# Designing a minibinder for an archaeal Toprim domain-containing protein

Target, a Toprim domain-containing protein from Archaea: MIDAYIEKNLKVPVIVEGAKDSEALRELGFKGKIIVFNSGLSVVAFCEELSYRESRLIILVDFDRTGSILRKRLSSLLSASIQEVDTDLWEYIRGHFPIRTVEELPSIIGLVGKEVQGNHGTRKAPRNKVK

Starting binder, the first baseline: QEALRIVLAMIAEAEAEHAIIESAFNEVLQMEETEENLARQEELFQALLAIDPYLFQLYRMRRALREYYRAQNNQ

Backbone model:
């Protein structure tokens, strides 16, 4: 799941809540555009500005209650105006990991181990694996 | 030019209402999660979701009018 979004982020910006979340995504290998919500704009102003600059967006804000509220507001405002608002990664992470922020992702991924699944060599990458 | 002034006045009014709703919502989010407080949270969240798109459209109108007048001044 994460590897697919690293690839998608090459062309689709990811919205995160803070600078530390952006740093965490860079650590995981995200190399595309990352937009930090905490930019000093209101939610509505932020969404209006984005609607004129972007056609596709991935929402990856915090996973706690305030983050869930922010995700709903962002999705509601943007979905009427742009081609794609992708919340699937947010929902996947919230459903599978006991974390509150994107900042925590590198730690969780490190614990699960990204590497060879106990098998050596550069064998085929497992499907459905956190990576 | 007059259209832009009208939209700016509408934005000021909508932002004031939005700020009242958002402040009340944030306050109730800090309260103990009683049945009354959770119902109040939901009521305020729905009010916020109702005004969000109105203010969004006002901002879009402002952007469109500013671009229109900028193009007029460049002709």
């Amino acid at each position: 799941m994460i590897d697919a979004y690293i690839e998608k982020n090459l062309k689709v910006p990811v919205i995160v809540e803070g600078a530390k979340d952006s740093e965490a995504l860079r650590e995981l290998g995200f190399k595309g555009k990352i937009i930090v919500f905490n930019s000093g704009l209101s939610v509505v102003a932020f969404c209006e500005e984005l609607s004129y600059r972007e056609s596709r967006l991935i929402i990856l804000v915090d996973f706690d209650r305030t983050g869930s509220i922010l995700r709903k507001r962002l999705s509601s405002l943007l979905s009427a105006s742009i081609q794609e608002v992708d919340t699937d990664l947010w929902e996947y992470i919230r459903g599978h990991f006991p974390i509150r922020t994107v900042e925590e992702l590198p730690s969780i991924i490190g614990l699960v181990g990204k590497e060879v699944q106990g098998n050596h060599g550069t064998r085929k990458a497992p499907r459905n694996k956190v990576k | 030019q007059e259209a832009l002034r009208i939209v700016l006045a509408m934005i000021a009014e909508a932002e004031a209402e939005h700020a009242i709703i958002e402040s009340a919502f944030n306050e109730v989010l800090q309260m103990e999660e009683t049945e009354e407080n959770l119902a109040r949270q939901e009521e305020l969240f729905q009010a916020l979701l109702a005004i969000d798109p109105y203010l969004f459209q006002l901002y879009r109108m402002r952007r469109a009018l500013r671009e229109y007048y900028r193009a007029q001044n460049n002709q």

All structures and binding changes here are computed predictions, with no measurement to confirm them.

## The middle of the binder's second helix

Problem: What happens with threonine in place of the binder's Asp52?

Solution: The predicted effect is strongly negative, so the baseline stays. Aspartate lies against the target's Val44 and Leu77 and forms a salt bridge with its Arg73. Threonine keeps the nonpolar contacts but has no charge to offer the arginine, which probably explains the drop.

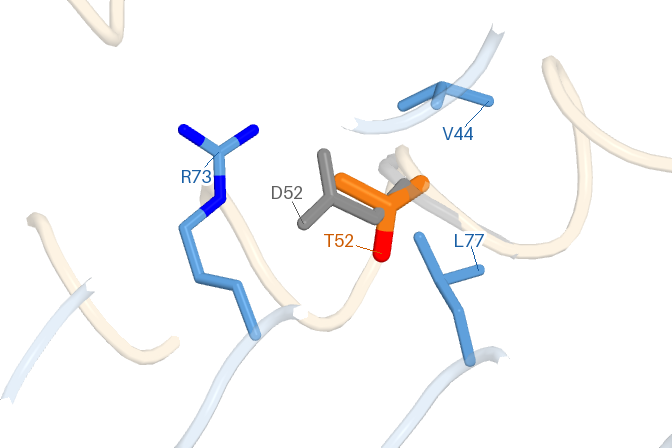
Threonine (orange) in place of Asp52 (gray), with the target's Val44, Arg73 and Leu77 (blue). In every panel, a dashed line is a polar contact in that particular model; a bond that most other predictions lack is treated as absent in the text.

Problem: How does a mutant fare with tyrosine in place of Phe56, phenylalanine in place of Tyr59 and glutamine in place of Arg60?

Solution: Predicted affinity is lower, and the mutant is dropped. Phe56 nestles among the target's Val44, Cys47, Glu48, Ser51, Leu77 and Ser81; tyrosine loses Ser51 and hydrogen-bonds to Ser81. Phe59 keeps the old contacts with Val44, Ala45 and Glu48. Gln60 only grazes the target's Glu48, where arginine rested with a complementary charge. No single replacement can be blamed.

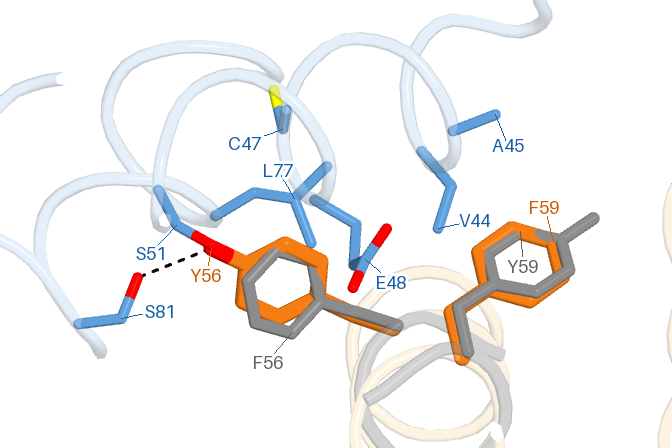
Tyrosine and phenylalanine in place of Phe56 and Tyr59, with target residues including Val44, Glu48 and Ser81.

## Around the target's Arg65

Problem: What does alanine in place of Leu29, on the binder's first helix, do?

Solution: It lowers predicted affinity and is not kept. Leucine leans on the target's Arg65 and Ile69, whereas alanine makes no lasting contact. Its methyl group seems too short to cover this patch.

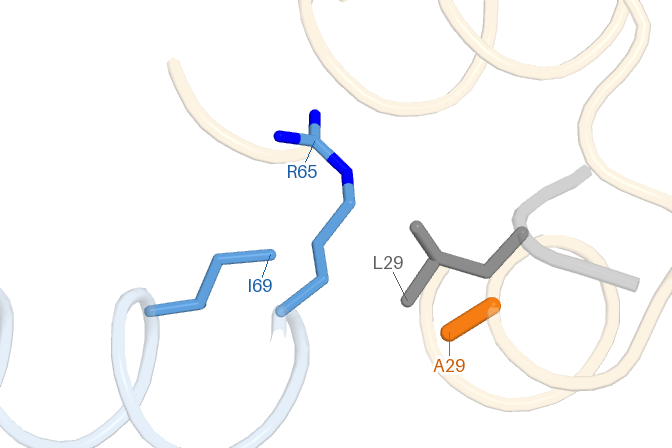
Alanine in place of Leu29, with the target's Arg65 and Ile69.

Problem: What about lysine in place of Gln41, on the binder's second helix?

Solution: Predicted affinity hardly moves, and the baseline stands. A hydrogen bond to the target's Arg65 gives way to two positive charges close together. A flexible lysine may leave enough room for water to soften the repulsion.

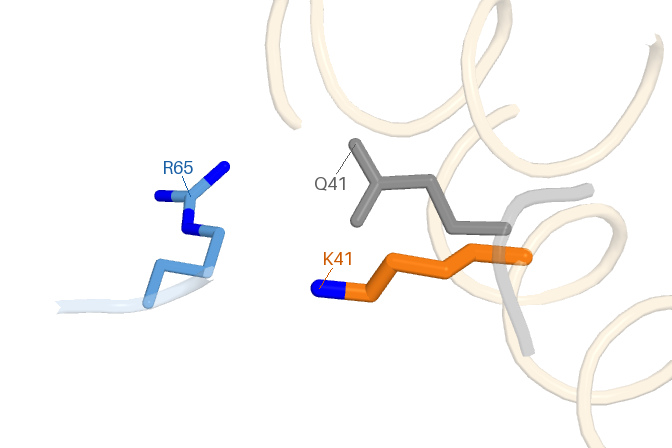
Lysine in place of Gln41, with the target's Arg65.

Problem: And threonine in place of the same Gln41?

Solution: The predicted effect is neutral, so glutamine stays. The shorter threonine only brushes the target's Arg65. Two replacements have now given up the hydrogen bond without clear cost, suggesting that it contributes little.

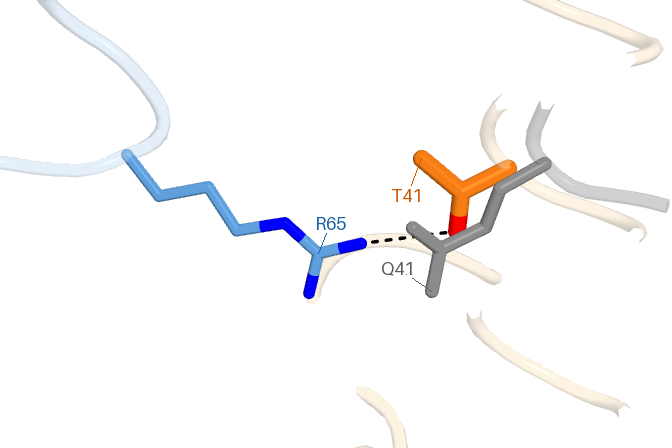
Threonine in place of Gln41, with the target's Arg65.

## The target's Arg73, Leu77 and Val44

Problem: What follows from glutamate in place of the binder's Asp52?

Solution: Predicted affinity is higher, and this mutant becomes the baseline. Glutamate retains the salt bridge to the target's Arg73 and the contacts with Val44 and Leu77. The binder's Leu49 now meets Arg73 and its Pro53 meets Leu77, while its His18 loses a hydrogen bond to Arg73. The extra methylene may preserve the charge pair while letting neighbors settle closer; glutamate also generally suits helices better than aspartate.

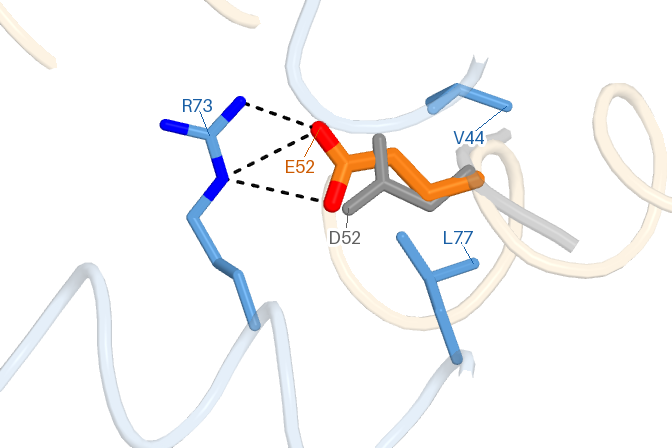
Glutamate in place of Asp52, with the target's Val44, Arg73 and Leu77.

Problem: What if the binder has lysine in place of Glu22, glutamine in place of Glu52 and alanine in place of Tyr59?

Solution: Predicted affinity is far lower, and the mutant is set aside. It has no reliable modelled pose, so only the old contacts offer clues. Both glutamates pair with the target's Arg73, and Tyr59 covers its Val44, Ala45 and Glu48. Reversing one charge, erasing another and removing a ring could each hurt.

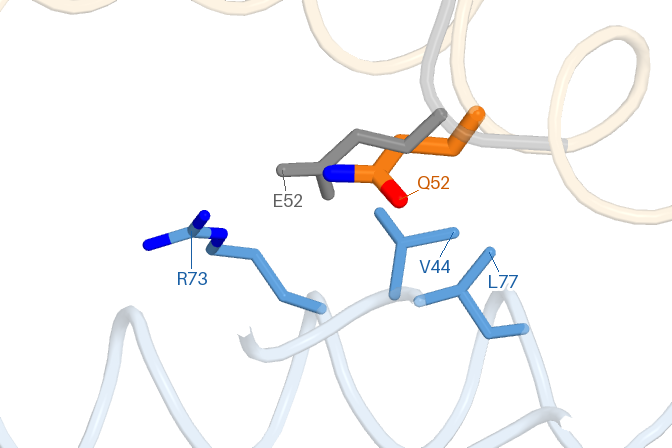
Glutamine in place of Glu52, laid onto the baseline's pose, with the target's Val44, Arg73 and Leu77.

Problem: How does asparagine in place of the binder's Phe56 turn out?

Solution: The predicted effect is sharply negative; phenylalanine stays. The ring touches the target's Cys47, Glu48, Leu77 and Ser81, but asparagine reaches only Leu77. Elsewhere, the binder's Pro53 loses Leu77 and its Leu29 picks up Arg65. A small polar side chain apparently leaves this site underfilled.

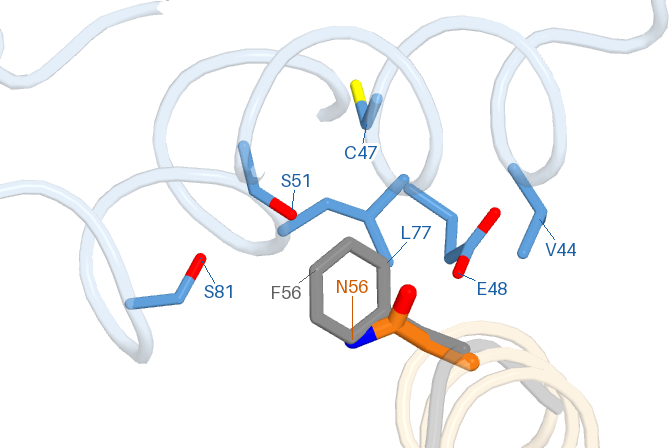
Asparagine in place of Phe56, with target residues including Cys47, Glu48, Leu77 and Ser81.

Problem: What is the result of valine in place of the binder's Glu52?

Solution: Predicted affinity falls steeply, and the baseline is unchanged. The mutant cannot be placed on the target with confidence. Valine might suit the target's Val44 and Leu77, but cannot replace the salt bridge to Arg73. As with threonine, the missing charge is a likely cause, perhaps compounded by branching close to the helix backbone.

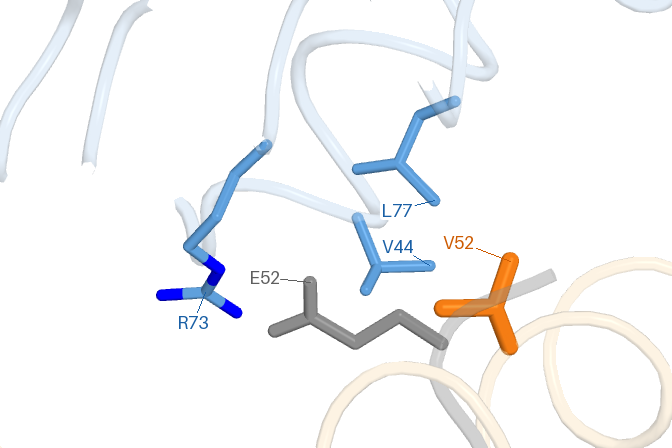
Valine in place of Glu52, with the target's Val44, Arg73 and Leu77.

Problem: What comes of methionine in place of Phe45, valine in place of Leu48 and tyrosine in place of Leu55, all on the binder's second helix?

Solution: Together they have a large negative predicted effect and are discarded. Phe45 rests on the target's Lys72 and Arg73, while methionine touches Ile69 instead. Val48 still meets Arg73 and Tyr55 still meets Val44, but the binder's Tyr59 loses Val44. The packing may be poorer, though this mutant cannot show which replacement matters most.

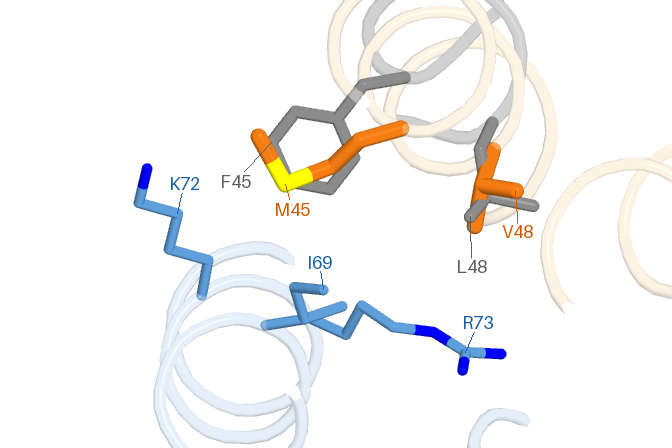
Methionine and valine in place of Phe45 and Leu48, with the target's Ile69, Lys72 and Arg73.

Problem: How does the binder respond to tyrosine in place of Glu22, tryptophan in place of Phe25 and glutamine in place of Leu55?

Solution: Much lower predicted affinity leaves the baseline in place, and no trustworthy pose emerges. In the baseline, these positions supply a salt bridge to the target's Arg73 and nonpolar contacts with its Ile69 and Val44, respectively. Lost charge, added bulk and a polar group beside Val44 are all possible causes.

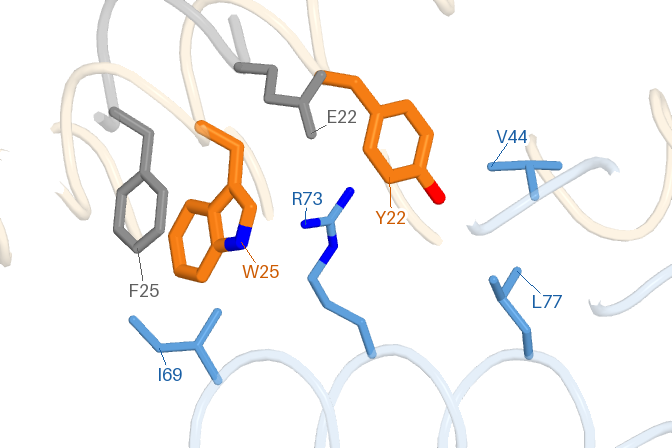
Tyrosine and tryptophan in place of Glu22 and Phe25, laid onto the baseline's pose, with target residues including Ile69 and Arg73.

Problem: What does tyrosine in place of the binder's Leu55 do alone?

Solution: The predicted effect is strongly negative, so leucine remains. Both side chains touch the target's Val44, but with tyrosine the binder's Leu49 loses Arg73 and its Pro53 loses Leu77. The larger ring may nudge the helix out of position. This replacement could by itself account for the drop in the earlier triple mutant containing it.

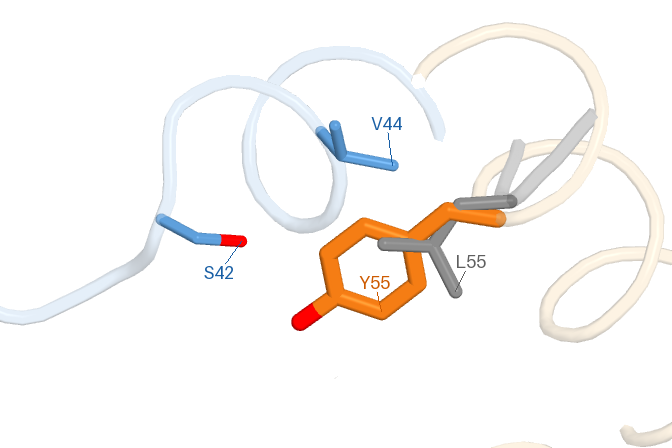
Tyrosine in place of Leu55, with the target's Ser42 and Val44.

## The binder's Phe56 and the surrounding rim

Problem: What happens with phenylalanine in place of Asn26 on the binder's first helix, plus arginine in place of Pro53 and lysine in place of Arg60 on its second?

Solution: The predicted effect is positive, and all three enter the baseline. Phe26 reaches the target's Ile69, where asparagine had no stable contact. Arg53 trades proline's contact with Leu77 for a hydrogen bond to Ser76. Lys60 keeps the target's Tyr52 but gives up Glu48 and a hydrogen bond to Ser51. The binder's Leu29 also gains Arg65. Extra nonpolar burial or removing a helix proline could help, but their shares are unknown.

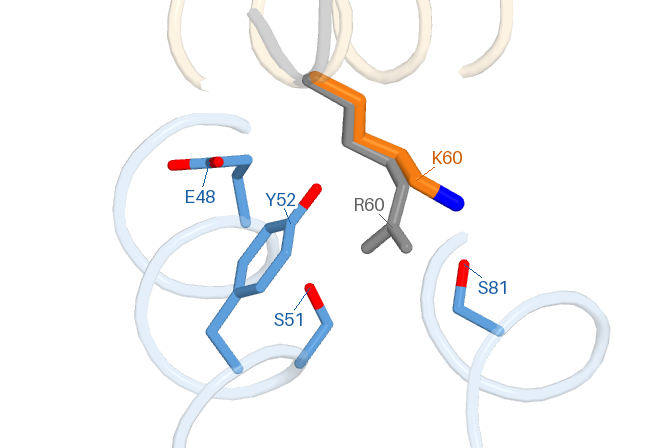
Lysine in place of Arg60, with the target's Glu48, Ser51, Tyr52 and Ser81.

Problem: What about valine in place of the binder's loop residue Glu33, tryptophan in place of Phe56 and glutamine in place of Arg63?

Solution: Predicted affinity is lower, and none is carried forward. Val33 forfeits a salt bridge to the target's Arg65. Gln63 keeps the target's Tyr52 but loses salt bridges to Glu48 and Glu49. Trp56 adds Ser51 to phenylalanine's contacts. The binder's Lys60 shifts from Tyr52 to a hydrogen bond with Ser51, and its Arg62 pairs with Glu48. The lost charges or the bigger ring could be responsible.

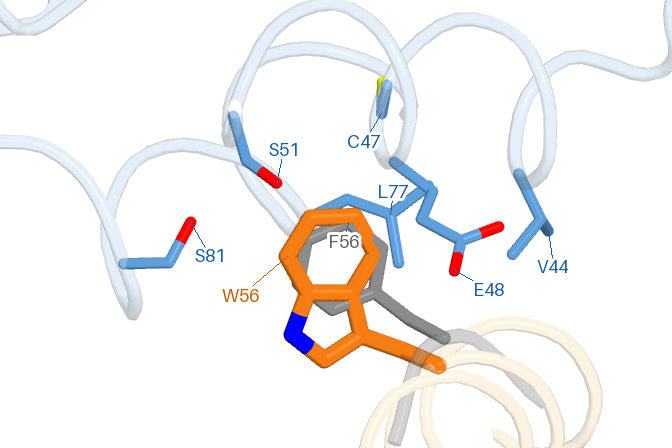
Tryptophan in place of Phe56, with target residues including Val44, Glu48, Ser51 and Leu77.

Problem: What changes with threonine in place of the binder's Arg53?

Solution: Predicted affinity stays about level, and arginine is retained. Threonine loses the hydrogen bond to the target's Ser76 and only skims Ser76 and Leu77. That bond is therefore unlikely to explain the gain when Arg53 arrived.

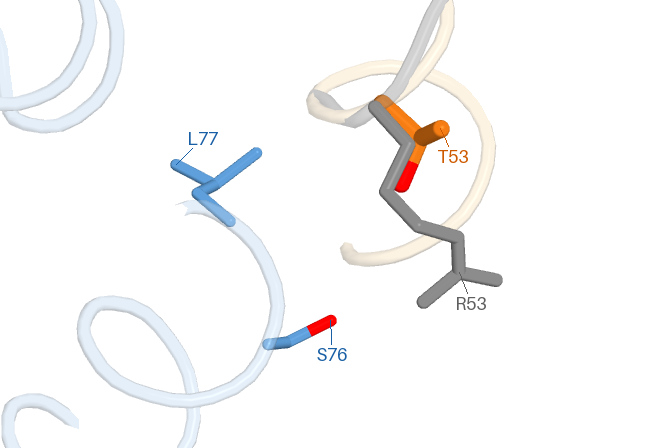
Threonine in place of Arg53, with the target's Ser76 and Leu77.

Problem: How does tryptophan in place of the binder's Phe56 fare alone?

Solution: Its predicted effect is negative, so phenylalanine stays. Tryptophan gains the target's Ser51 and a hydrogen bond to Ser81, but loses Val44. The binder's Leu55 also loses Val44, and its Lys60 loses the target's Tyr52. The double ring may be too bulky to fit without displacing its neighbors.

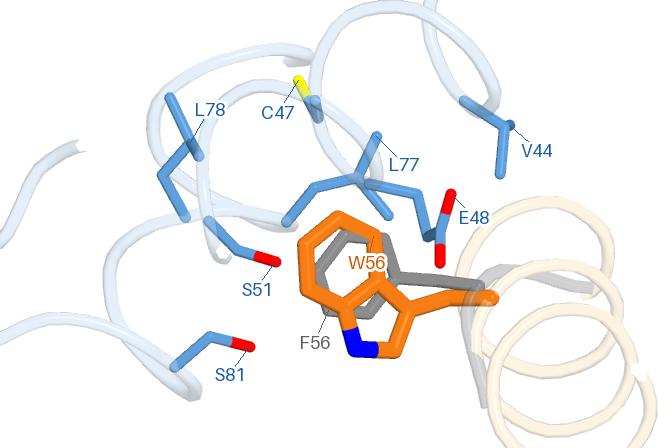
Tryptophan in place of Phe56, with target residues including Val44, Ser51, Leu77 and Ser81.

## The first helix opposite the target's Arg73

Problem: What does tyrosine in place of the binder's Glu22 do alone?

Solution: The predicted effect is negligible, and the baseline holds. The salt bridge to the target's Arg73 becomes a glancing contact, while the binder's Leu48 loses Arg73 and its Leu55 loses Val44. These losses do not explain the steady outcome, though Glu52 may satisfy the arginine well enough.

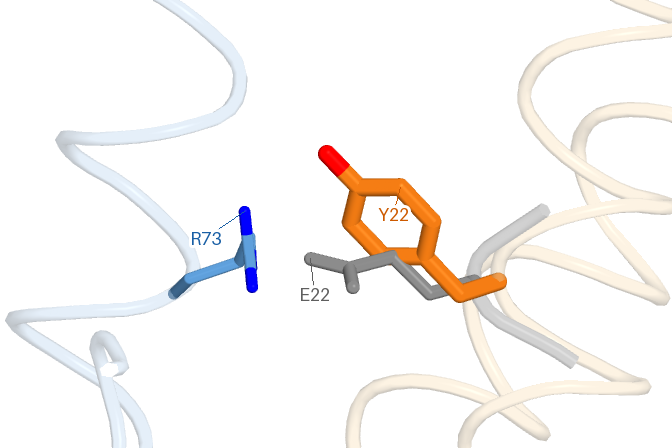
Tyrosine in place of Glu22, with the target's Arg73.

## The whole interface

The best design has phenylalanine in place of Asn26, glutamate in place of Asp52, arginine in place of Pro53 and lysine in place of Arg60. Its predicted affinity is far higher than the starting binder's, and its interface is modelled with confidence.

Final binder: QEALRIVLAMIAEAEAEHAIIESAFFEVLQMEETEENLARQEELFQALLAIERYLFQLYKMRRALREYYRAQNNQ

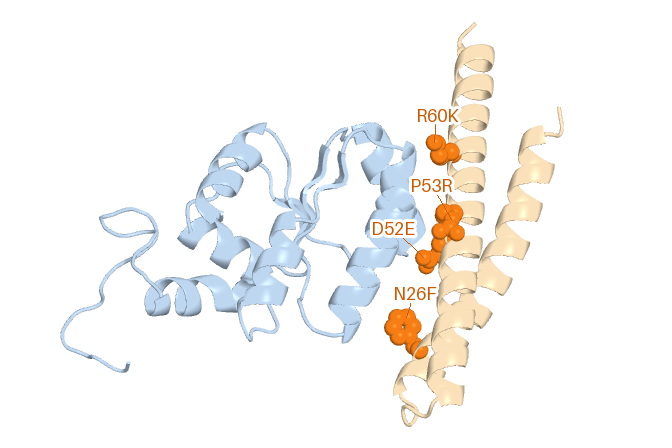
The final complex, target in pale blue and binder in pale orange, with side chains that differ from the start as orange spheres.

The predictions favor a negative charge at binder position 52, preferably glutamate, facing the target's Arg73. They favor phenylalanine at 56, among the target's Val44, Cys47, Glu48, Leu77 and Ser81, with leucine at 55 against Val44 and leucine at 29 against Arg65 and Ile69.

The binder's Phe25 and Phe26 cover the target's Ile69, its Phe45 meets Lys72, its Tyr59 covers Val44 and Ala45, and its Glu33 and Arg63 pair with opposite charges. These appear worth keeping, although none was changed alone. Positions 22, 41 and 53 look more tolerant.

The predictions argue against uncharged residues at binder position 52, a small polar residue or tryptophan at 56, tyrosine at 55 and alanine at 29.